# Shaping an antibody Fv against a nucleotidyltransferase domain protein

The target was a nucleotidyltransferase domain protein from the Terrabacteria group.

Target sequence: MKGGVFMVYSISDLKNLIIPIIKKYKAENAILFGSHARNQATSDSDIDLIVIGGNTFDPTDIFAIAEDLYEQSGKKVDVYEINEINENTPLYFSIMKEGIRLE

Starting Fv, numbered sequentially along each chain: VH: EVQLVESGAEVKKPGSSVKVSCKASGGSFSRLEISWVRQAPGQGLEWMGRILIFFRSTRYAQKFQGRVTITADESTSTAYMELSSLRSEDTAVYYCARDERTTESSYMDYWGQGTTVTVSS VL: QSALTQPASVSGSLGQSVTISCTGTSSDVGNLKNVSWYQQHPGKAPNLMIYDTNRASGVSNRFSGSKSGNTASLTISGLQAEDEADYYCSSLTSNLQWVFGGGTKLTVL

A model of the two together, with the target as the first chain:
Amino acid sequence: MKGGVFMVYSISDLKNLIIPIIKKYKAENAILFGSHARNQATSDSDIDLIVIGGNTFDPTDIFAIAEDLYEQSGKKVDVYEINEINENTPLYFSIMKEGIRLE
Amino acid sequence: EVQLVESGAEVKKPGSSVKVSCKASGGSFSRLEISWVRQAPGQGLEWMGRILIFFRSTRYAQKFQGRVTITADESTSTAYMELSSLRSEDTAVYYCARDERTTESSYMDYWGQGTTVTVSS
Amino acid sequence: QSALTQPASVSGSLGQSVTISCTGTSSDVGNLKNVSWYQQHPGKAPNLMIYDTNRASGVSNRFSGSKSGNTASLTISGLQAEDEADYYCSSLTSNLQWVFGGGTKLTVL
Repeated sequence: MKGGVFMVYSISDLKNLIIPIIKKYKAENAILFGSHARNQATSDSDIDLIVIGGNTFDPTDIFAIAEDLYEQSGKKVDVYEINEINENTPLYFSIMKEGIRLE
Repeated sequence: EVQLVESGAEVKKPGSSVKVSCKASGGSFSRLEISWVRQAPGQGLEWMGRILIFFRSTRYAQKFQGRVTITADESTSTAYMELSSLRSEDTAVYYCARDERTTESSYMDYWGQGTTVTVSS
Repeated sequence: QSALTQPASVSGSLGQSVTISCTGTSSDVGNLKNVSWYQQHPGKAPNLMIYDTNRASGVSNRFSGSKSGNTASLTISGLQAEDEADYYCSSLTSNLQWVFGGGTKLTVL
């Protein structure tokens, strides 16, 4: 995963990476947003992710999710829990327009 | 353009539950925000709650918290509202409506035809 | 108590204008930035007429919305018989709760 290896993940690759990790922590789903969701990612782009946790999810596990994703991808992953997203903000409208729900 | 078609009229006994459906067509169902609004006979409109389908996130009016459950089934493009512990005061027409929100405006632009729920002993 | 107050009824003659007010009565409503107006004929679902100060698609230019301070207003000019209906204002509160005014019955004389 280093040195000349693939540096920009496809949406399919991201699904295969992310879904097992969020399920390990009992999250129900996730939403990809930002440059990867817009198909504008470069090798320097972070992965931007919202976790939809559900009833059995511990929200503090977003830190463990981010760490596991970094370990497996080599990219910084900004992980948010769905209740951190304030409605009617520019970010909210951006996600509603361009976000990709992984499941 | 979105169209919303609701389930048929219901007659229920006090203490039971009702589940009203709202089938959407047009647009992308996963991107819809659906509210439920009721109207008792001769009374005004009363918001009950809504679902943001993409986020699977709900909000309920405080009056209905604990009695109302709003869900969505994306495989059938259908939203549901379930109201439990029914009382005679719950007799009303129940509407589903599509919420639209921008940075400057919020409104409900498409409405179902309404479902009459009658609660009587 | 409702966060939005409307008169219970208004009336006007054919061809005249009427104005229906909608006043915020609590801090939860904020500054009424997100007021919308609905027309409801008997036995029918509500129909969006105005959002903020914009007309919904297909709505006659006889309908206009305005706001000043904590009061929004719906003005209907050139009254026609089909304008006889119930009219509701609505707003989304800062706590993301929808509230409706009590409704105004418009009678066309």

All structures and outcomes described here are computed predictions that have not been verified by measurement.

## CDR-H2 and CDR-H3

VH R56→W + VH R101→Y ranked far worse than the starting design, which remained the parent sequence. VH W56 replaced a positive charge near target R101 with packing against target N29, I52 and R101. VH Y101 lay against target Y92 and F93, but gave up the arginine's salt bridge to target E87 and hydrogen bonds to target N88 and Y92. Those losses may have outweighed the added packing, though either substitution could have been responsible.

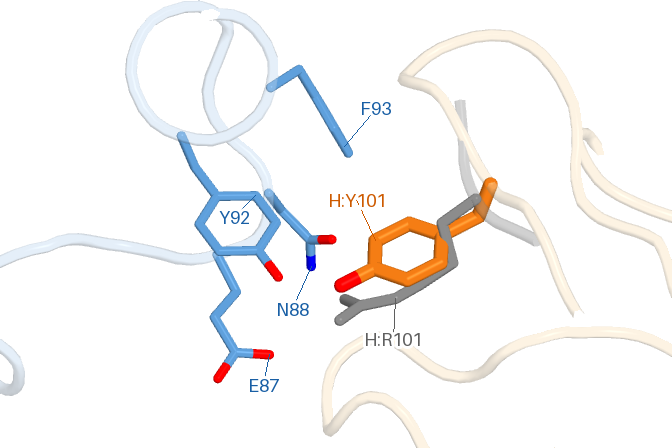
VH R101→Y is shown with the old side chain in gray, the new one in orange, and target E87, N88, Y92 and F93 in blue. Here and below, any dashes link polar atoms that lie close in one sampled model; only those that persist from model to model count as bonds in the text.

The variant VH L52→F + VH R59→S scored far below the parent sequence. VH L52 had rested on target Y92, and VH R59 had formed a salt bridge with target E87. The variant could not be placed reliably on the target, so crowding by the ring and loss of the charge pair are only possible explanations.

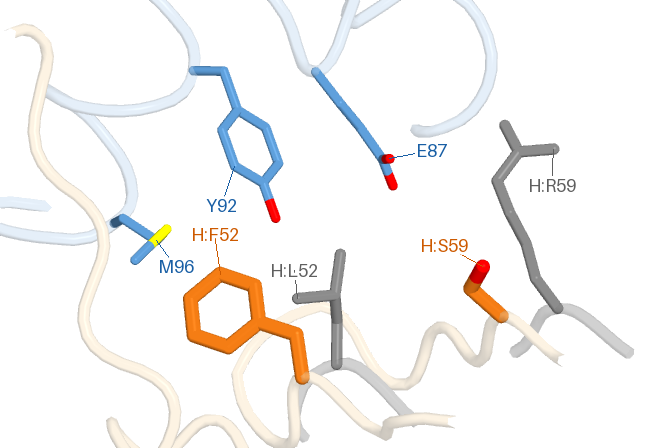
VH L52→F + VH R59→S is shown beside target E87, Y92 and M96.

With VH F54→V + VH R101→N, the Fv was predicted to bind much more weakly. VH F54 had covered target I31, M96 and the loop from G99 to R101, while VH R101 had made polar contacts around target E87. Both replacements were shorter and might have fallen short of these partners, but no dependable bound structure was available to check this.

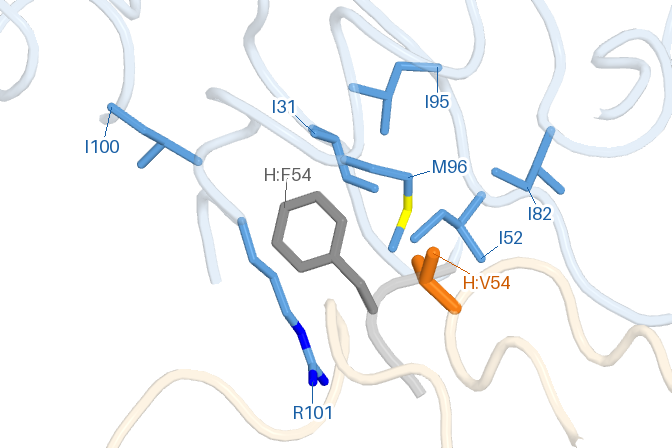
VH F54→V is shown among target I31, I52, I82, I95, M96, I100 and R101.

## CDR-H1 and the target's C-terminal segment

VH S30→W + VH R31→I ranked worse. VH S30 had only grazed target R101, whereas the tryptophan lay against target I31, G99 and R101. VH I31 touched target M96 but could not reproduce the arginine's hydrogen bonds to the backbone of target M96 and G99. Nearby, VH I53 lost its backbone hydrogen bond to target R101, and VH F54 shifted from target M96 and G99 toward I82 and I95. The new hydrophobic surface apparently did not make up for the disturbed hydrogen bonding.

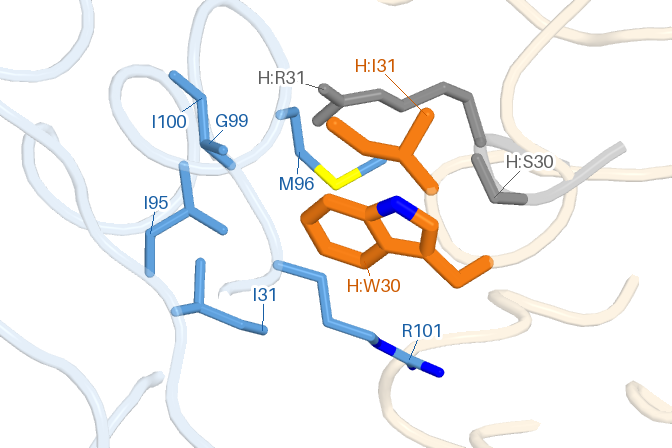
VH S30→W + VH R31→I is shown with target I31, I95, M96, G99, I100 and R101.

## Around target E87 and Y92

VH T102→S + VL L96→S scored about level with the parent sequence and was not kept. Either side chain at VH 102 only brushed target F93. VL S96 maintained contact with target E87 and added a hydrogen bond to target N88, while new contacts appeared elsewhere with target P90, Y92 and F93. A new hydrogen bond often just replaces one to water, which may partly explain the lack of benefit.

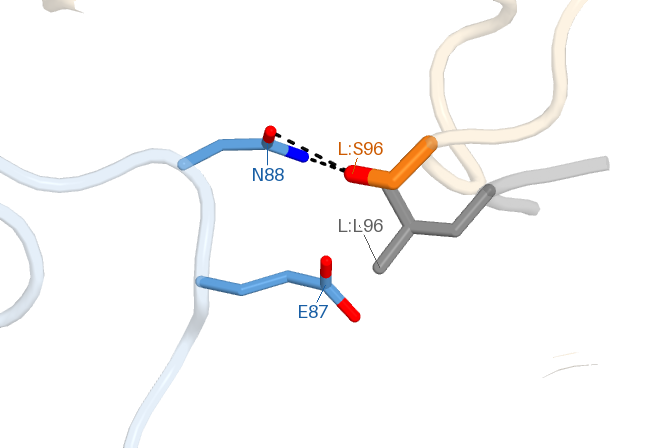
VL L96→S is shown next to target E87 and N88.

VH L52→I + VH R101→P was predicted to bind better and became the parent sequence. Leucine at VH 52 had packed against target Y92 alone, while the β-branched isoleucine also reached target E87 and M96. VH P101 exchanged the arginine's salt bridge and hydrogen bonds for contact with target F93, and VH E33 gained a hydrogen bond to target Y92. Proline restricts the backbone and may have steadied CDR-H3 in a way that tyrosine and asparagine could not, although its contribution was not separated from the isoleucine's.

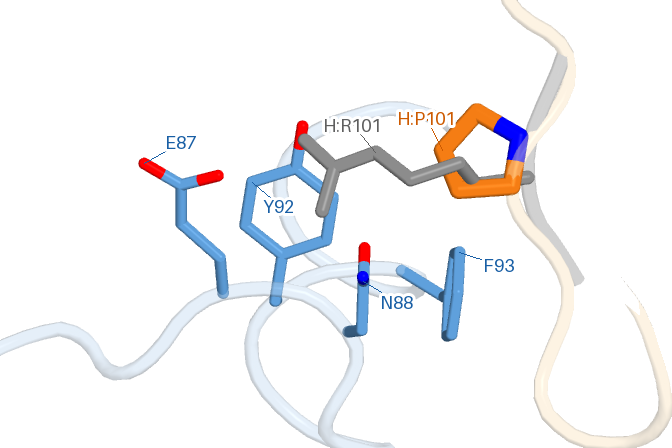
VH R101→P is shown facing target E87, N88, Y92 and F93.

The pair VH R50→Q + VH R59→N scored below this new parent sequence. Both arginines had formed salt bridges with target E87. VH Q50 offered a neutral hydrogen bond instead, VH N59 made no lasting contact, and the acidic VH E33 now sat close to target E87. Positive charge here probably both held the target's carboxylate and offset its repulsion of VH E33.

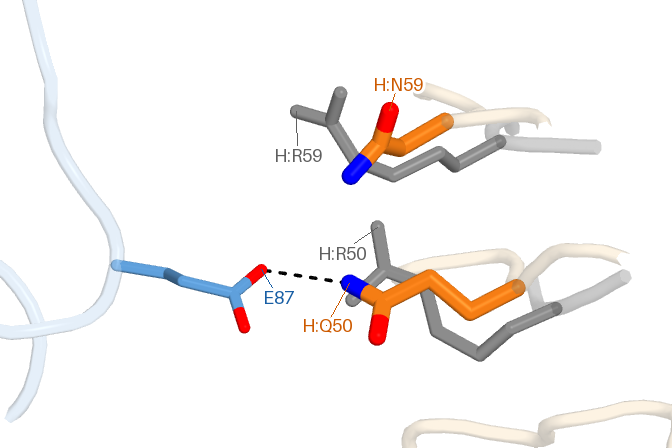
VH R50→Q + VH R59→N is shown around target E87.

VH I52→Y + VH S57→W left the ranking essentially unchanged, and the parent sequence stayed. VH Y52 kept target E87 and Y92 but lost M96. Where serine had skimmed target I82, VH W57 spread over target I82, I85, E87 and Y92 and hydrogen-bonded to target N83. However, VH R50 lost its salt bridge to target E87 and VH F55 left target I31, so gains and losses may have cancelled.

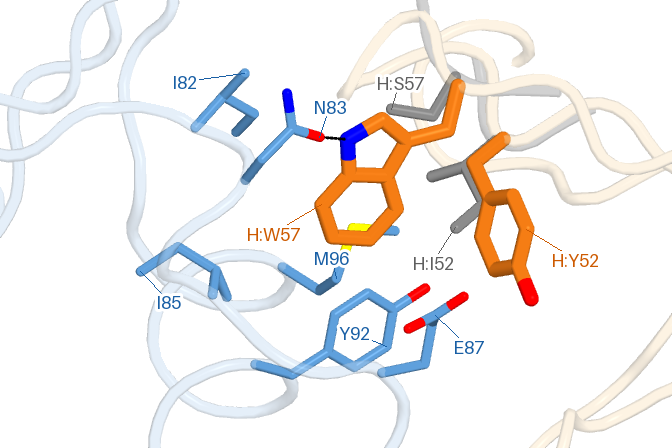
VH I52→Y + VH S57→W is shown with target I82, N83, I85, E87, Y92 and M96.

## The helix end at target M96

VH R31→K + VH T102→L was predicted to bind more weakly. Lysine preserved the charge and the hydrogen bond to the backbone of target M96, but not the one to target G99. Arginine's broad guanidinium group can span neighbouring carbonyls more readily than a single amine can. VH L102 gained contact with target M96, yet VH P101 and T103 both came away from target F93, so either loop could have accounted for the decline.

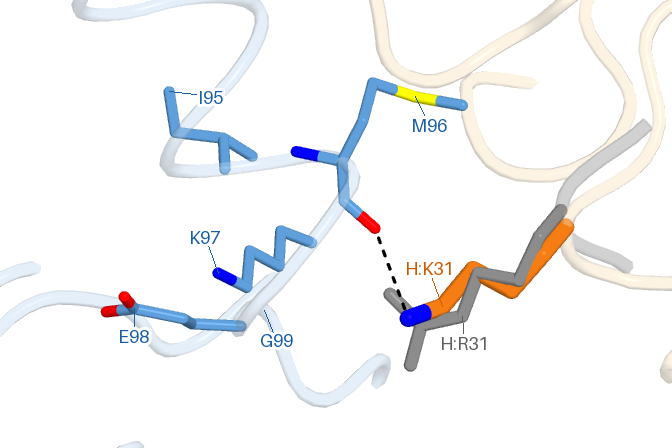
VH R31→K is shown beside target I95, M96, K97, E98 and G99.

The variant carrying VH F54→L + VH P101→R ranked worse. VH L54 retained the backbone hydrogen bond to target R101 and touched target I95, M96 and G99, but lost the ring's packing against target I31, I100 and R101. The restored VH R101 recovered its salt bridge to target E87 and hydrogen bond to target N88. These polar contacts seemingly could not compensate for losing the aromatic ring and the proline together.

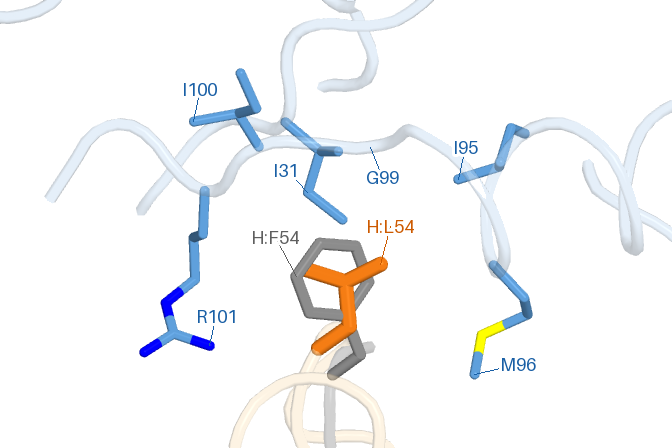
VH F54→L is shown among target I31, I95, M96, G99, I100 and R101.

VH R31→A + VH R56→K scored far below the parent sequence. Alanine could not hydrogen-bond to the backbone of target M96 and G99 as arginine had. VH K56 no longer sat near the like-charged target R101, but found no stable partner. VH F54 also lost its backbone hydrogen bond to target R101, and VH F55 its contact with target I85, suggesting that the disturbance spread beyond the substituted positions.

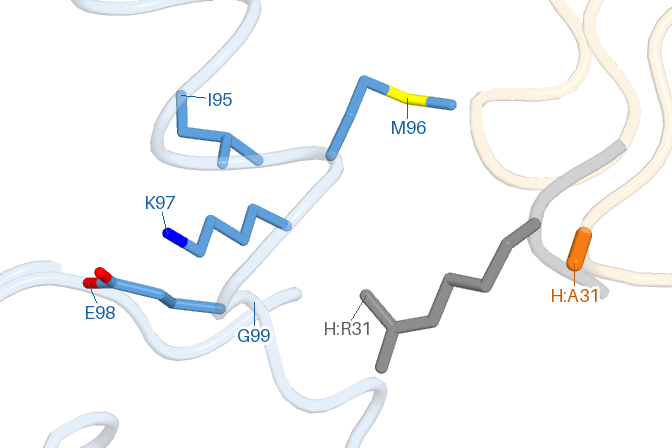
VH R31→A is shown with the target stretch from I95 to G99.

For VH R31→L + VH F54→M, predicted binding was far worse. VH L31 offered nonpolar contact with target M96 in place of hydrogen bonds to the target backbone. VH M54 still reached target I31, G99 and R101, but neither it nor VH F55 packed against target M96 any longer. Hydrophobicity alone seemed insufficient where the parent sequence had supplied a hydrogen-bond donor and a flat, rigid ring.

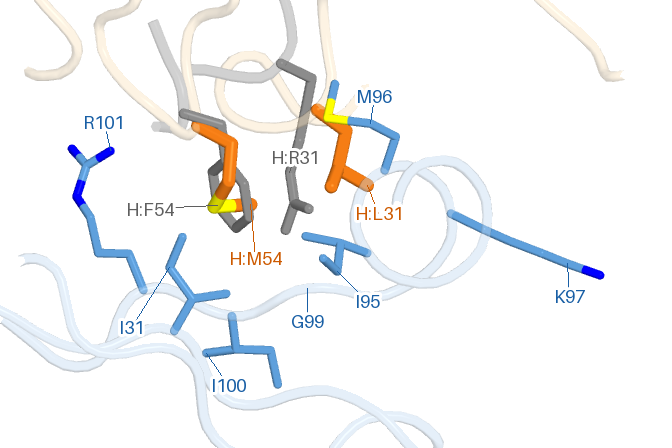
VH R31→L + VH F54→M is shown near target I31, I95, M96, K97, G99, I100 and R101.

## The helix face at target Y92 and F93

VH R50→K + VH S106→L was predicted to bind more tightly, and both substitutions were carried forward. Lysine conserved the salt bridge to target E87. VH S106 had made no persistent contact, whereas leucine reached target N88 and F93. VH P101 extended its packing to target Y92 and M96, and VH E104 replaced VH T103 against target F93. Fuller coverage of this hydrophobic face, with the charge pair intact, plausibly explained the gain.

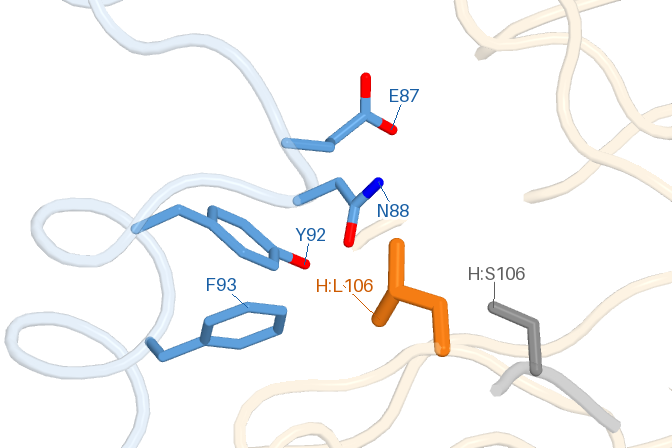
VH S106→L is shown beside target E87, N88, Y92 and F93.

VH R31→Y + VH F55→Y ranked far worse than the updated parent sequence. VH Y31 leaned on target M96 without the arginine's hydrogen bonds. VH Y55 stayed in the patch formed by target I31, I82, Y92, I95 and M96 and hydrogen-bonded to the backbone of target Y92, but lost target I85. CDR-H3 also lost some packing against target F93 and M96. Burying a hydroxyl may have been costly, though the change at VH 31 might have been enough alone.

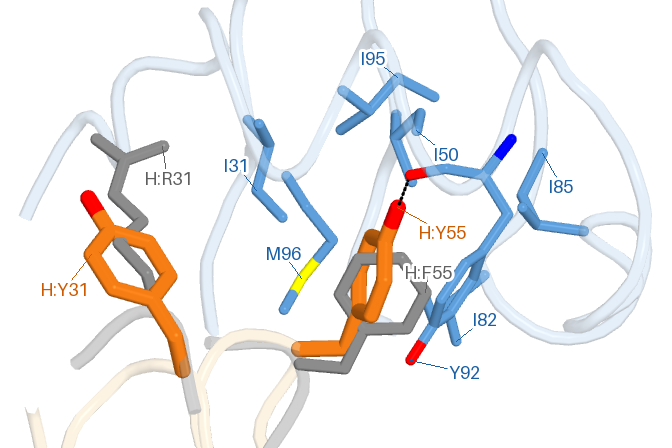
VH R31→Y + VH F55→Y is shown with target I31, I50, I82, I85, Y92, I95 and M96.

VH I52→L + VH L106→S, which restored the starting residues at both positions, scored far below the parent sequence. VH L52 only lightly touched target E87 and Y92 and no longer reached M96, while VH S106 let go of target N88 and F93. VH P101 also lost target M96. This supported a role for close aliphatic packing here, without showing which position mattered more.

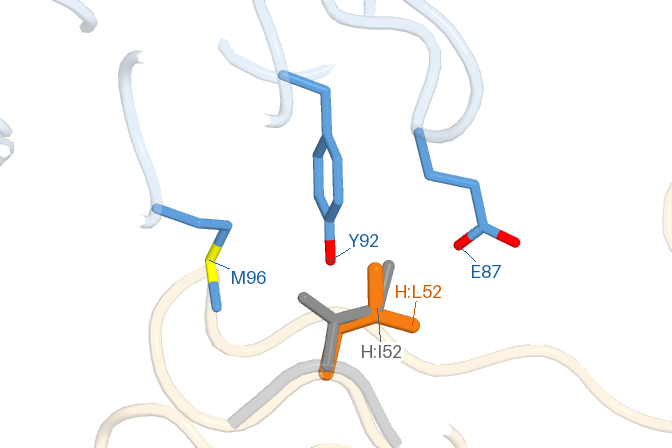
VH I52→L is shown against target E87, Y92 and M96.

## CDR-H3 and CDR-L1

With VH D99→L + VL K33→Y, the Fv scored above the parent sequence and replaced it. Neither position made steady contact with the target before or after. VH E104 gained packing and a salt bridge with target K97, perhaps through a shift in CDR-H3, but direct contacts of the substituted residues did not explain the result.

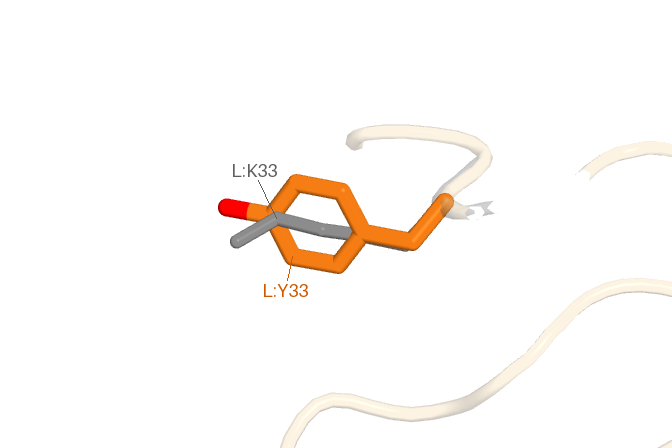
VL K33→Y is shown with no target residue near enough to be drawn.

VH P101→R + VL N34→D was predicted to bind far more weakly. The arginine regained a salt bridge to target E87 and a hydrogen bond to target Y92, but lost the proline's contact with target M96. VH E33 lost its own bond to target Y92, and VH T102 and E104 left target K97 and F93, respectively. VL D34 gave up the asparagine's hydrogen bond to target N88. As before, the polar contacts of VH R101 apparently did not cover the accompanying losses.

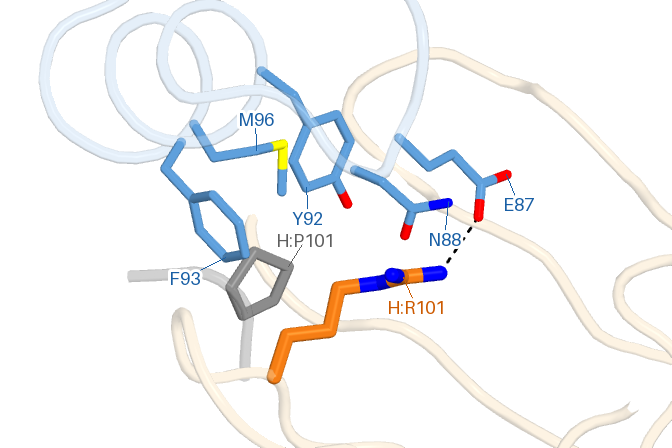
VH P101→R is shown with target E87, N88, Y92, F93 and M96.

## The whole interface

The best design carried VH R50→K + VH L52→I + VH D99→L + VH R101→P + VH S106→L + VL K33→Y. It ranked far better than the starting design, and its interface was modelled with confidence.

Final Fv: VH: EVQLVESGAEVKKPGSSVKVSCKASGGSFSRLEISWVRQAPGQGLEWMGKIIIFFRSTRYAQKFQGRVTITADESTSTAYMELSSLRSEDTAVYYCARLEPTTESLYMDYWGQGTTVTVSS VL: QSALTQPASVSGSLGQSVTISCTGTSSDVGNLYNVSWYQQHPGKAPNLMIYDTNRASGVSNRFSGSKSGNTASLTISGLQAEDEADYYCSSLTSNLQWVFGGGTKLTVL

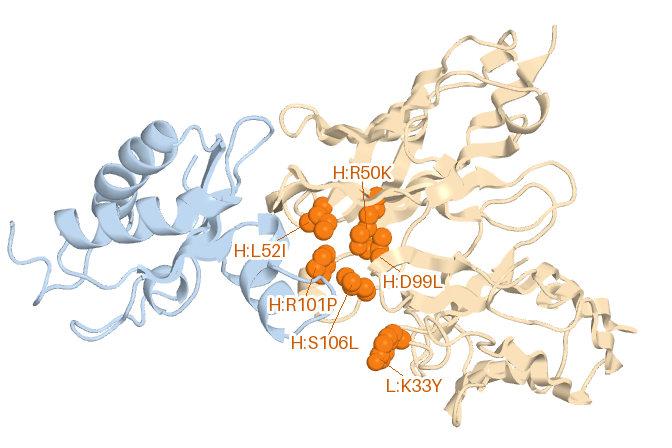
The final complex is shown with the target in pale blue, the Fv in pale orange and the side chains that differ from the start as orange spheres.

The predictions favored a hydrophobic centre, with phenylalanines at VH 54 and 55 covering target I31, I82, I95 and M96, and the VH 54 backbone hydrogen-bonded to target R101. Over target Y92 and F93 they favored nonpolar, aliphatic side chains: isoleucine at VH 52, proline at VH 101 and leucine at VH 106.

Around that centre, they favored arginine at VH 31 for the backbone of target M96 and G99, and positive charges at VH 50 and 59 for target E87. The best model also paired VH E74 and E104 with target R101 and K97, and had VH E33 and VL N34 hydrogen-bonding to target Y92 and N88.

They argued against replacing VH R31, removing the ring at VH 54, neutralizing the partners of target E87, or returning arginine to VH 101. Added aromatic bulk brought no predicted gain where existing polar contacts were lost. Because every variant carried a pair of substitutions, these preferences remain inferences, best supported at VH 31 and 54, where every replacement appeared in a variant that ranked worse.